The target was a DUF3293 domain-containing protein from Verrucomicrobiota, or possibly one domain of it: MDDAELKLFASTVFLGEPLPANWPASFVIINAWETTGETWPLERNQAADEALRQALERVGLRHHRVTGASPDLVHQEPSWAVDMSKESADELADHFLQVAFFAVEQGTLFVVPTGLPEAAVPLGPWSDRLR

The starting binder was a 125-residue nanobody: QVQLVESGGGLVQAGGSLRLACIASGRDFSKYTMAWFRQAPGKEREFVAAIVSWKGLTYYGESVKGRFTISRDNAKNTVYLQMNRLKPEDTAVYFCAAGSPIIIDLDDPDEYDFWGQGTQVTVSS

Computed backbone of the complex, before any changes:
């Protein structure tokens, strides 16, 4: 993951309904939307998002809708908060061709490079990124 | 040189079983989505089943759900289709296919980059 990609992820804010009150303190945020550097038709993005949701359901992983967005809210990518560790999520992110994903650990947001979960970079409080 | 080769087709009576195998060579397909499609005379190619790499999840066409089972053995670079309770309408040429690891339109033949030559399955009444 290069510096430009890191800056893009580091500026992400999150939209949607609040997570349930009993949501785990450690979780990931992952999506299947068009891989970085590409543009897909909306229908393809929606089908990929549904494929991710169905995979999570089939395995029995708890998930909740969240939308990642640019700070001006113009670019938005539907995503899923998922009750899984960043180490377990690495294979799923790779499967959906994502160059990185997010983890929240004890209230701190991280960007996690796919393939290098030990190289996760802290981005500050998760609560500061909610809109 | 990438090659997918199907085997195990043949003639079977209704209610019988067959097991198809597809042996891949020329690269490691353990990270790929593998699928079976079939084509009866005068019909378009129909999705039968797929197996993806993540957690070994399997997907089936409605007409075969509960009767057919797809599985894979990554050490042998091989995918299988166990076909039980066969019906005359299962008569077709069965094709093995391999595509991108992404799980999107599993039933769209255009998502698959590699194809076998097919094996004939004929189910008599």
């Amino acid at each position: 993951m290069d510096d430009a990609e890191l800056k893009l992820f580091a500026s992400t804010v999150f939209l949607g309904e609040p997570l349930p009150a009993n949501w785990p303190a450690s979780f990931v945020i992952i999506n299947a939307w068009e891989t970085t550097g590409e543009t897909w038709p909306l229908e393809r993005n929606q089908a990929a998002d549904e494929a991710l949701r169905q995979a999570l359901e089939r395995v029995g992983l708890r998930h909740h809708r969240v939308t990642g967005a640019s700070p001006d809210l113009v670019h938005q990518e539907p995503s899923w908060a998922v009750d899984m560790s960043k180490e377990s999520a690495d294979e799923l992110a790779d499967h959906f061709l994502q160059v990185a994903f997010f983890a929240v650990e004890q209230g701190t947001l991280f960007v996690v490079p796919t393939g290098l979960p030990e190289a996760a970079v802290p981005l500050g409080p998760w609560s500061d990124r909610l809109r | 040189q990438v090659q997918l080769v199907e085997s195990g087709g043949g003639l079977v009576q209704a209610g019988g079983s067959l097991r198809l195998a597809c042996i891949a060579s020329g690269r490691d397909f353990s990270k790929y989505t593998m699928a079976w499609f079939r084509q009866a005379p005068g019909k378009e190619r129909e999705f039968v089943a797929a197996i993806v790499s993540w957690k070994g999840l399997t997907y089936y066409g409605e007409s075969v759900k509960g009767r057919f089972t797809i599985s894979r053995d990554n050490a042998k670079n091989t995918v299988y289709l166990q076909m039980n309770r066969l019906k005359p309408e299962d008569t077709a040429v069965y094709f093995c296919a391999a595509g991108s690891p992404i799980i999107i339109d599993l039933d769209d033949p255009d998502e698959y980059d590699f194809w076998g030559q097919g094996t004939q399955v004929t189910v008599s009444s």

The site on the target was mostly helical, taking in Arg44, Ala47, Ala48, Ala55, Arg58, Val59, Glu91, Leu92, Asp94, His95 and Phe96, with Trp40, Leu61 and Leu97 in loops. The nanobody met it mainly through CDR2 and CDR3. Numbering runs sequentially along each chain, not by an antibody scheme, and every substitution was in the nanobody. All structures and outcomes here were computed predictions, not measurements. Each mutant was compared with its parent, the best design up to that point.

The first mutant had serine in place of Tyr59, a CDR2 residue that only grazed the target's Arg58. This was predicted to destabilize the complex. No reliable binding geometry emerged, and so faint a contact does not explain why. The ring may have supported the nanobody's own structure.

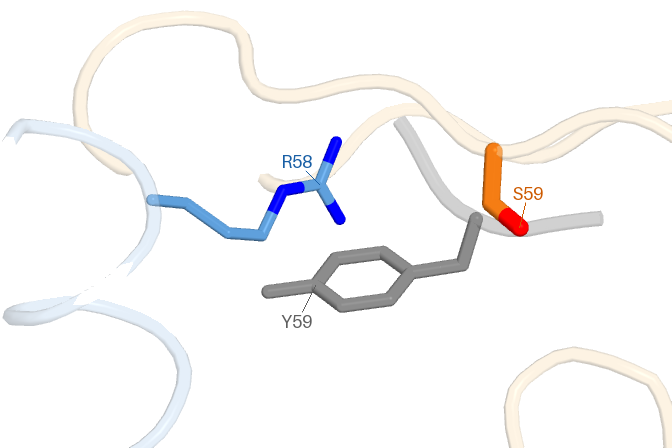
Serine in place of Tyr59 near the target's Arg58, with the old side chain gray, the new one orange and target residues blue. These views use one predicted model apiece and draw its polar contacts as dashes; the description keeps to bonds found in a majority of the models.

Three CDR2 substitutions came together: serine in place of Val52, phenylalanine in place of Trp54 and serine in place of Leu57. On the target, Val52 had rested against His95, Leu57 against Ala55, Arg58 and Val59, and Trp54 across Ala55, Val59, Leu61, Glu91, Leu92 and His95. The combination was computed to be unfavorable, and its placement was uncertain. All three side chains shrank, probably sacrificing nonpolar packing, but their shares could not be separated.

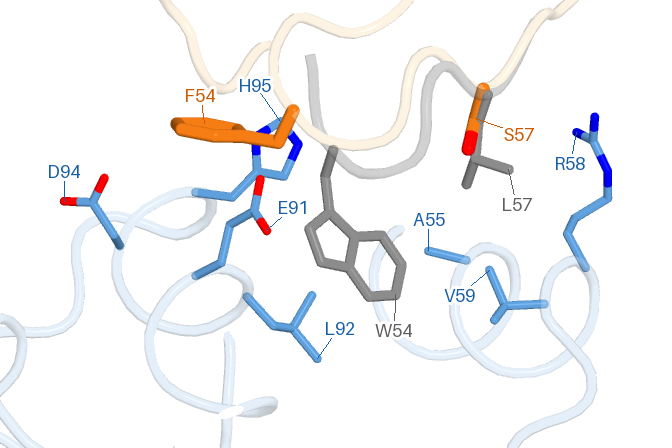
Phenylalanine in place of Trp54 and serine in place of Leu57, overlaid on the parent's pose, with target residues including Ala55, Arg58, Val59 and His95.

Another mutant carried tyrosine in place of Trp54, histidine in place of Leu57 and phenylalanine in place of Tyr59, again altering the residues around the target's Ala55, Arg58 and Val59. The prediction was a less stable complex, with no dependable pose. Tyrosine covers less area than tryptophan and histidine is more polar than leucine, so either could have spoiled the fit.

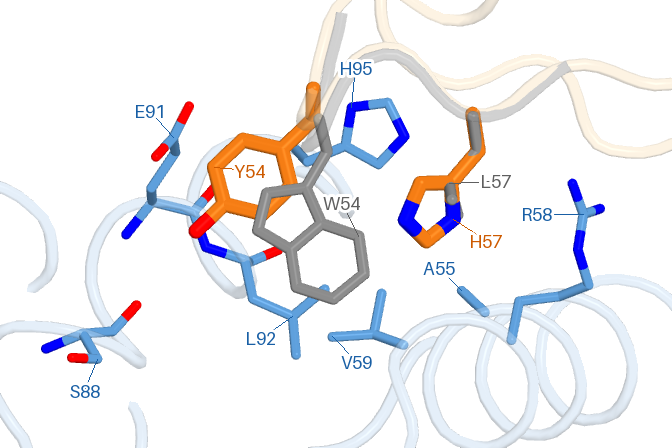
Tyrosine in place of Trp54 and histidine in place of Leu57, overlaid on the parent's pose, with target residues including Ala55, Arg58, Val59 and Leu92.

In CDR3, valine in place of Ile103 was paired with tryptophan in place of Ile104. Ile103 had packed against the target's Ala51, His95 and Phe96, and Ile104 against its Arg44 and Ala48. The pair was computed to be unfavorable. The nanobody could not be placed with confidence, and this mutant alone could not show which substitution was responsible.

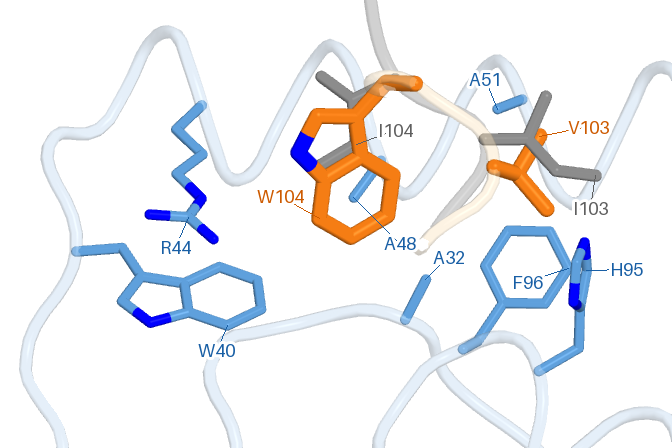
Valine in place of Ile103 and tryptophan in place of Ile104, with target residues including Arg44, Ala48, Ala51, His95 and Phe96.

Valine in place of Ile103 was then tried alone, trimming one carbon from the side chain that met the target's Ala51, His95 and Phe96. It was predicted to stabilize the complex, and this mutant became the parent. Valine held no consistent contact with the target, so the contacts did not explain the gain, though the loop may have settled more easily around a smaller residue. The result also pointed to the bulky Trp104 as the problem in the double mutant.

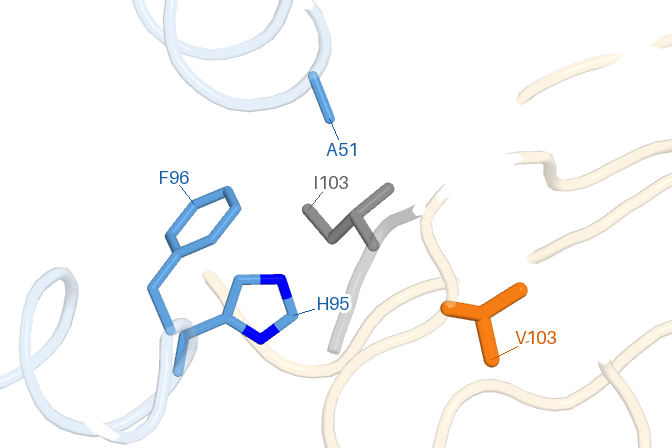
Valine in place of Ile103, with the target's Ala51, His95 and Phe96.

Glycine in place of Ser53 removed a CDR2 side chain at a position that hydrogen-bonded to the target's His95. The substitution was computed to be unfavorable. Glycine made no lasting contact, so the likely costs were the lost bond and a more flexible loop.

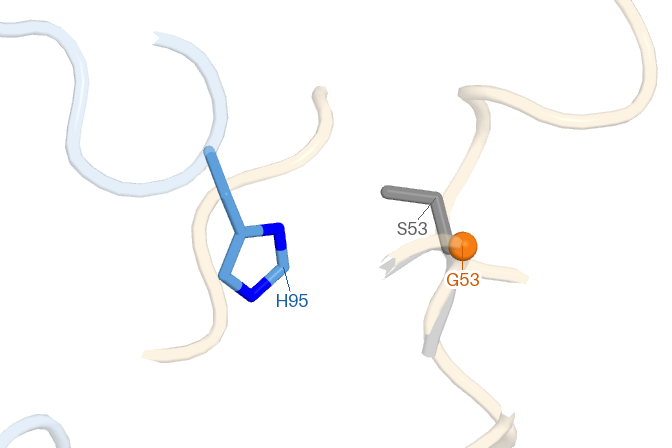
Glycine in place of Ser53, with the target's His95.

Aspartate in place of Tyr59 put a negative charge where the ring had brushed the target's Arg58. This was predicted to destabilize the complex strongly, and no trustworthy pose remained. A nearby opposite charge evidently did not guarantee a salt bridge. With serine also unfavorable, the position seemed to need something that small polar residues lacked, perhaps the ring's bulk.

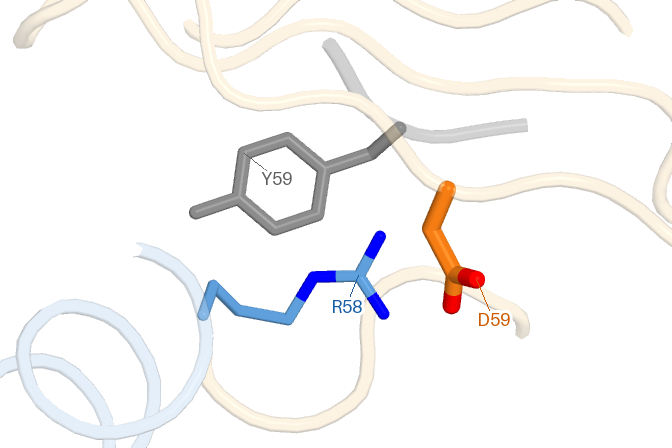
Aspartate in place of Tyr59, with the target's Arg58.

The next mutant combined arginine in place of Ser53, the hydrogen-bond partner of the target's His95, with leucine in place of Ser100, a CDR3 residue without a regular target contact. Together they were computed to be favorable, and both were carried forward. Arg53 packed against the target's Glu91 and formed a salt bridge with it, while the nanobody's Asp105 gained a salt bridge to the target's Arg44. Leu100 stayed off the interface. The new charge pairs were a plausible explanation, although leucine could have helped by shaping the loop.

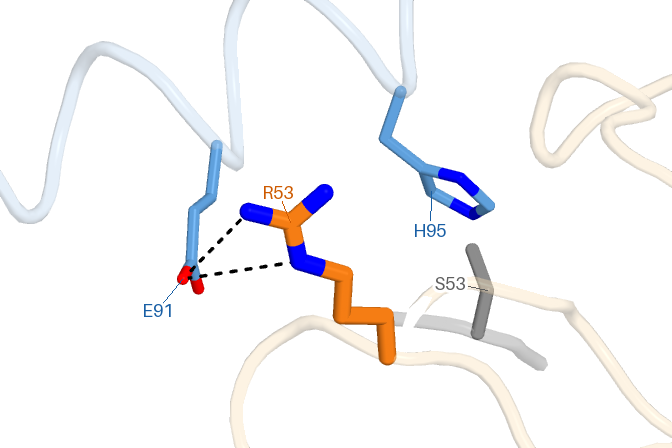
Arginine in place of Ser53, with the target's Glu91 and His95.

Tyrosine in place of Val103 came next, the valine by now lying against the target's His95 and Phe96. A large loss of stability was predicted. The pose became unreliable, probably because a phenol ring was too big for a spot where valine had outperformed even isoleucine.

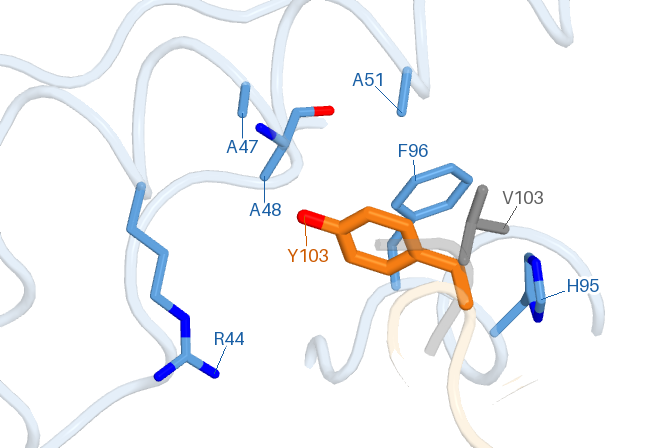
Tyrosine in place of Val103, with target residues including Ala48, Ala51, His95 and Phe96.

Leucine in place of Ile102 moved the branch point of a CDR3 side chain that touched the target's His95, Phe96 and Leu97. This was predicted to stabilize the complex and gave a new parent. Leucine kept Phe96 and Leu97 but let go of His95, and its neighbors shifted. The nanobody's Pro101 now packed on the target's Leu97, and its Val103 lost contact with Phe96. Arg53 left the target's Glu91 to lie against His95 and hydrogen-bond to the backbone of Asp94. Since the two isomers have the same size, the benefit probably came from shape and the resulting reseating of both loops.

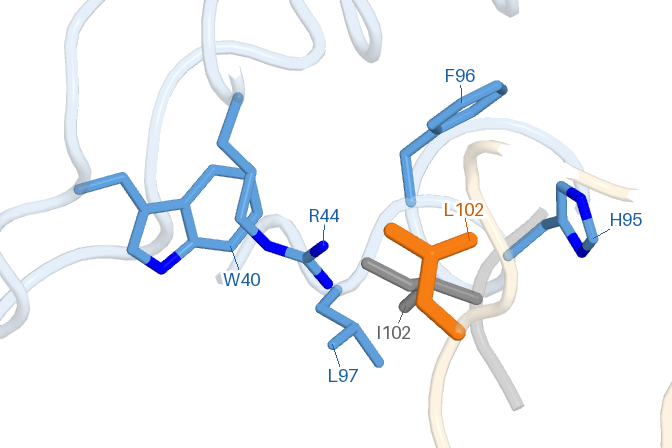
Leucine in place of Ile102, with target residues including His95, Phe96 and Leu97.

Asparagine in place of Val52 introduced an amide where the valine had leaned on the target's His95. It was computed to be highly unfavorable, leaving no well-defined binding mode. Burying an amide without hydrogen-bond partners is costly, which may be why this spot suited a small nonpolar residue.

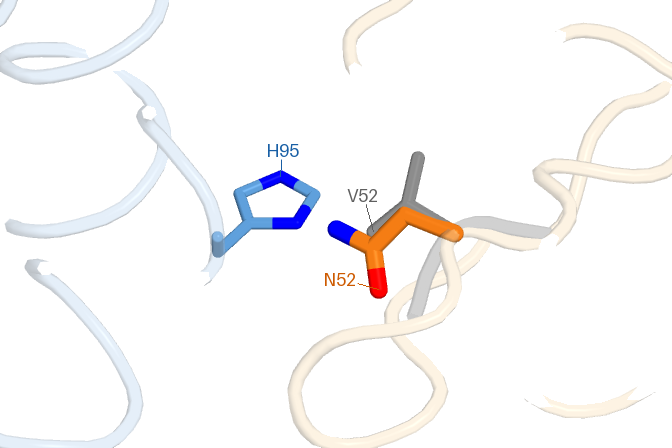
Asparagine in place of Val52, overlaid on the parent's pose, with the target's His95.

Aspartate in place of Ile104 changed a residue that now nestled among the target's Trp40, Arg44, Ala47 and Ala48. The complex was predicted to be much less stable, and the nanobody had no convincing placement. Despite the arginine, this patch appeared to call for hydrocarbon packing. Taken with the earlier tryptophan, the result suggested a medium-sized aliphatic side chain.

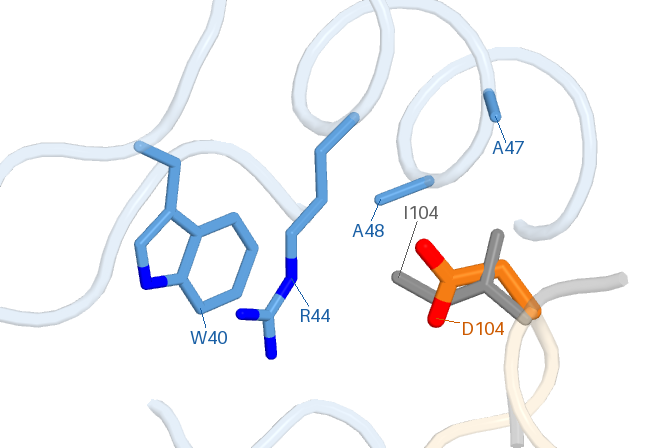
Aspartate in place of Ile104, with the target's Trp40, Arg44, Ala47 and Ala48.

Phenylalanine in place of Trp54 returned, this time with alanine in place of Leu57. Trp54 still spanned the target's surface from Ala55 and Val59 to Leu92 and His95, and Leu57 lay on its Ala55, Arg58 and Val59. The computed effect was strongly unfavorable, without a credible pose. Both replacements were nonpolar, which suggested that this patch needed size and shape as well as hydrophobicity.

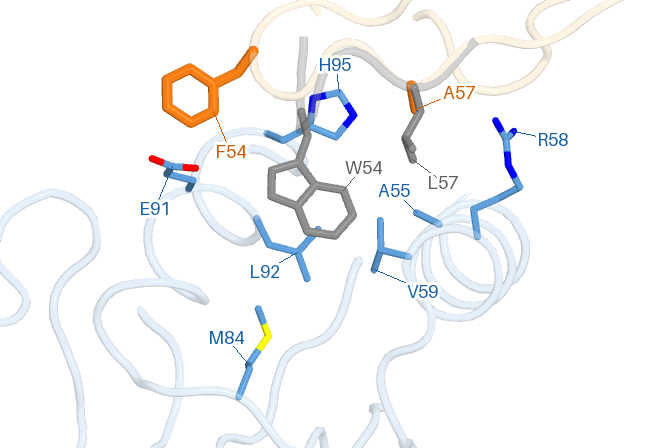
Phenylalanine in place of Trp54 and alanine in place of Leu57, overlaid on the parent's pose, with target residues including Ala55, Arg58, Val59 and His95.

Isoleucine in place of Arg53 replaced a residue that packed on the target's His95 and held its Asp94 by both a salt bridge and a hydrogen bond to the backbone. This was predicted to destabilize the complex greatly. Isoleucine only skimmed His95, while contact with the target's Trp40 passed from the nanobody's Ile104 to its Leu102. Losing arginine's reach and polar bonds was the likely cause.

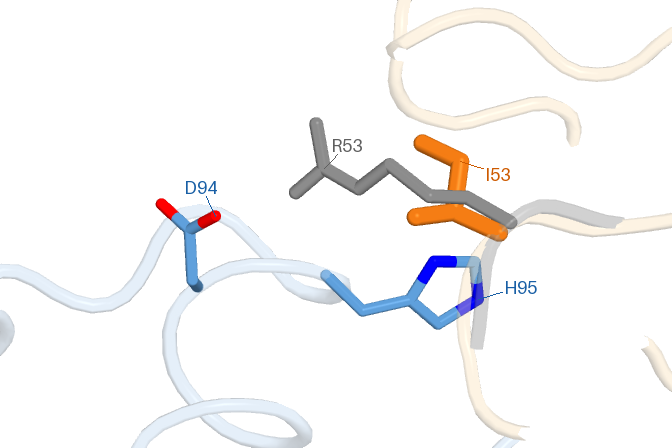
Isoleucine in place of Arg53, with the target's Asp94 and His95.

One mutant brought together glutamine in place of Lys55, aspartate in place of Thr58 and glutamine in place of Asp105. Lys55 had packed on the target's Val59, Thr58 had made a backbone hydrogen bond to its Arg58, and Asp105 by now only brushed its Ala47. The set was computed to be favorable, and all three entered the parent. Both glutamines kept their predecessors' contacts, while the nanobody's Asp58 retained the backbone bond and added a salt bridge to the target's Arg58. That bridge was the clearest new feature, though the glutamines may also have contributed.

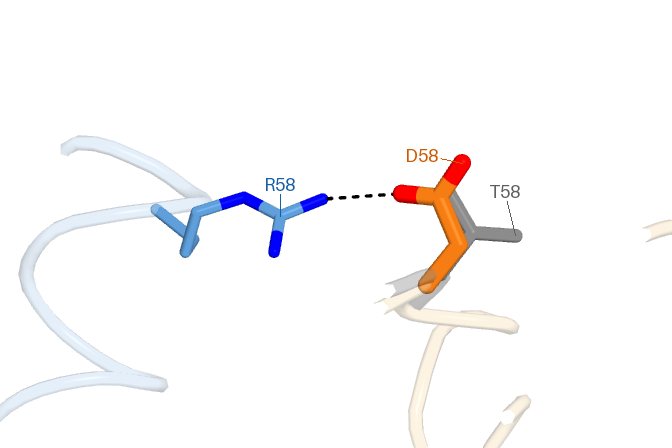
Aspartate in place of Thr58, with the target's Arg58.

Threonine in place of Arg53 was combined with tyrosine in place of Glu111 in CDR3. Arg53 had packed on the target's Asp94 and His95 and paired with the Asp94 charge, and Glu111 had formed a salt bridge with the target's Arg44. A steep drop in stability was predicted. Thr53 hydrogen-bonded to the target's Glu91 and His95, and the nanobody's Val103 regained packing on His95 and Phe96, but Tyr111 found no regular partner. The new contacts apparently could not replace the lost salt bridges, whose separate costs remained unknown.

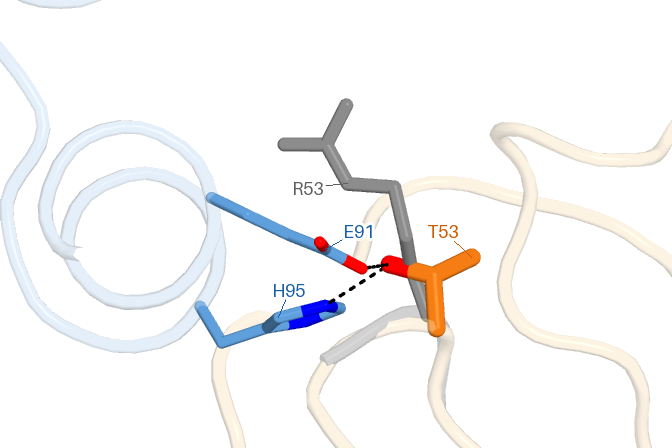
Threonine in place of Arg53, with the parent overlaid on the mutant's pose and the target's Glu91 and His95 drawn.

Tyrosine in place of Asp58 altered the residue that held the target's Arg58 through both backbone and side chain. The substitution was computed to be unfavorable. The backbone hydrogen bond survived and the salt bridge did not, supporting the idea that the negative charge itself was useful.

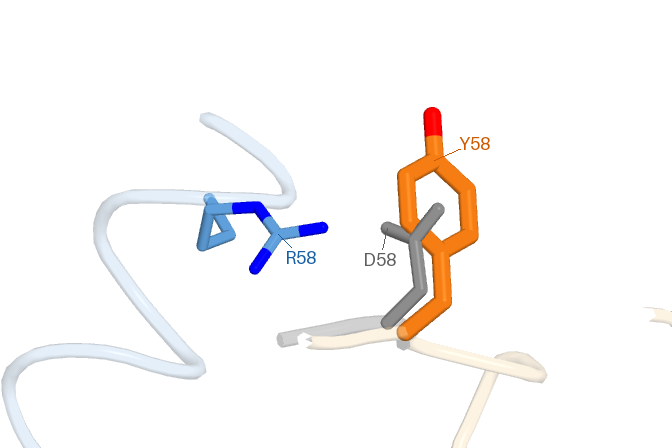
Tyrosine in place of Asp58, with the target's Arg58.

Alanine in place of Leu57 was also tried alone, shortening a side chain that lay on the target's Ala55 and Arg58. It was predicted to destabilize the complex severely. Alanine still touched Arg58 but no longer reached Ala55, presumably leaving a gap. Losing this leucine could therefore have accounted for much of the harm in the earlier mutants that also replaced Trp54.

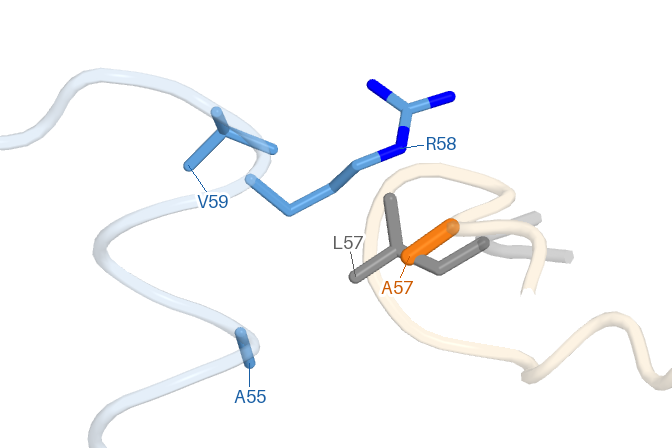
Alanine in place of Leu57, with the target's Ala55, Arg58 and Val59.

The best design overall carried Arg53, Gln55, Asp58, Leu100, Leu102, Val103 and Gln105. It was computed to be far more favorable than the starting nanobody, with a confidently predicted interface.

Its sequence was: QVQLVESGGGLVQAGGSLRLACIASGRDFSKYTMAWFRQAPGKEREFVAAIVRWQGLDYYGESVKGRFTISRDNAKNTVYLQMNRLKPEDTAVYFCAAGLPLVIQLDDPDEYDFWGQGTQVTVSS

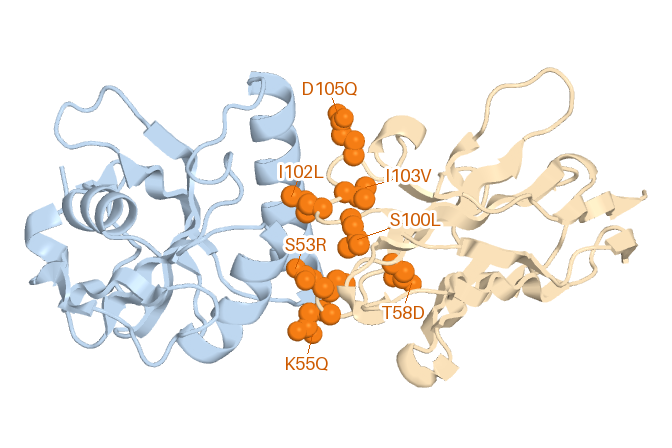
The final complex, with the target pale blue, the nanobody pale orange and the side chains that differ from the start as orange spheres.

For this target, the predictions favored closely fitted nonpolar packing flanked by matching charges. In CDR2, that meant a small nonpolar Val52 against the target's His95 and a full-length Leu57 against its Ala55 and Arg58. Trp54 spread across the target's Ala55, Val59, Glu91, Leu92 and His95, although it was never changed alone. In CDR3, the preferred arrangement was Pro101 and Leu102 on the target's Leu97, with the leucine also on Phe96, then a compact Val103, and Ile104 among the target's Trp40, Arg44, Ala47 and Ala48.

Around that core, the predictions favored a long positive side chain at nanobody position 53 for the target's Asp94 and a negative one at position 58 for its Arg58. Glu111 opposite the target's Arg44 looked worth keeping, on weaker evidence. They argued against large rings at nanobody positions 103 and 104, polar or charged residues at 52 and 104, a shortened side chain at 57, and small polar replacements for Tyr59, however little of the target it touched.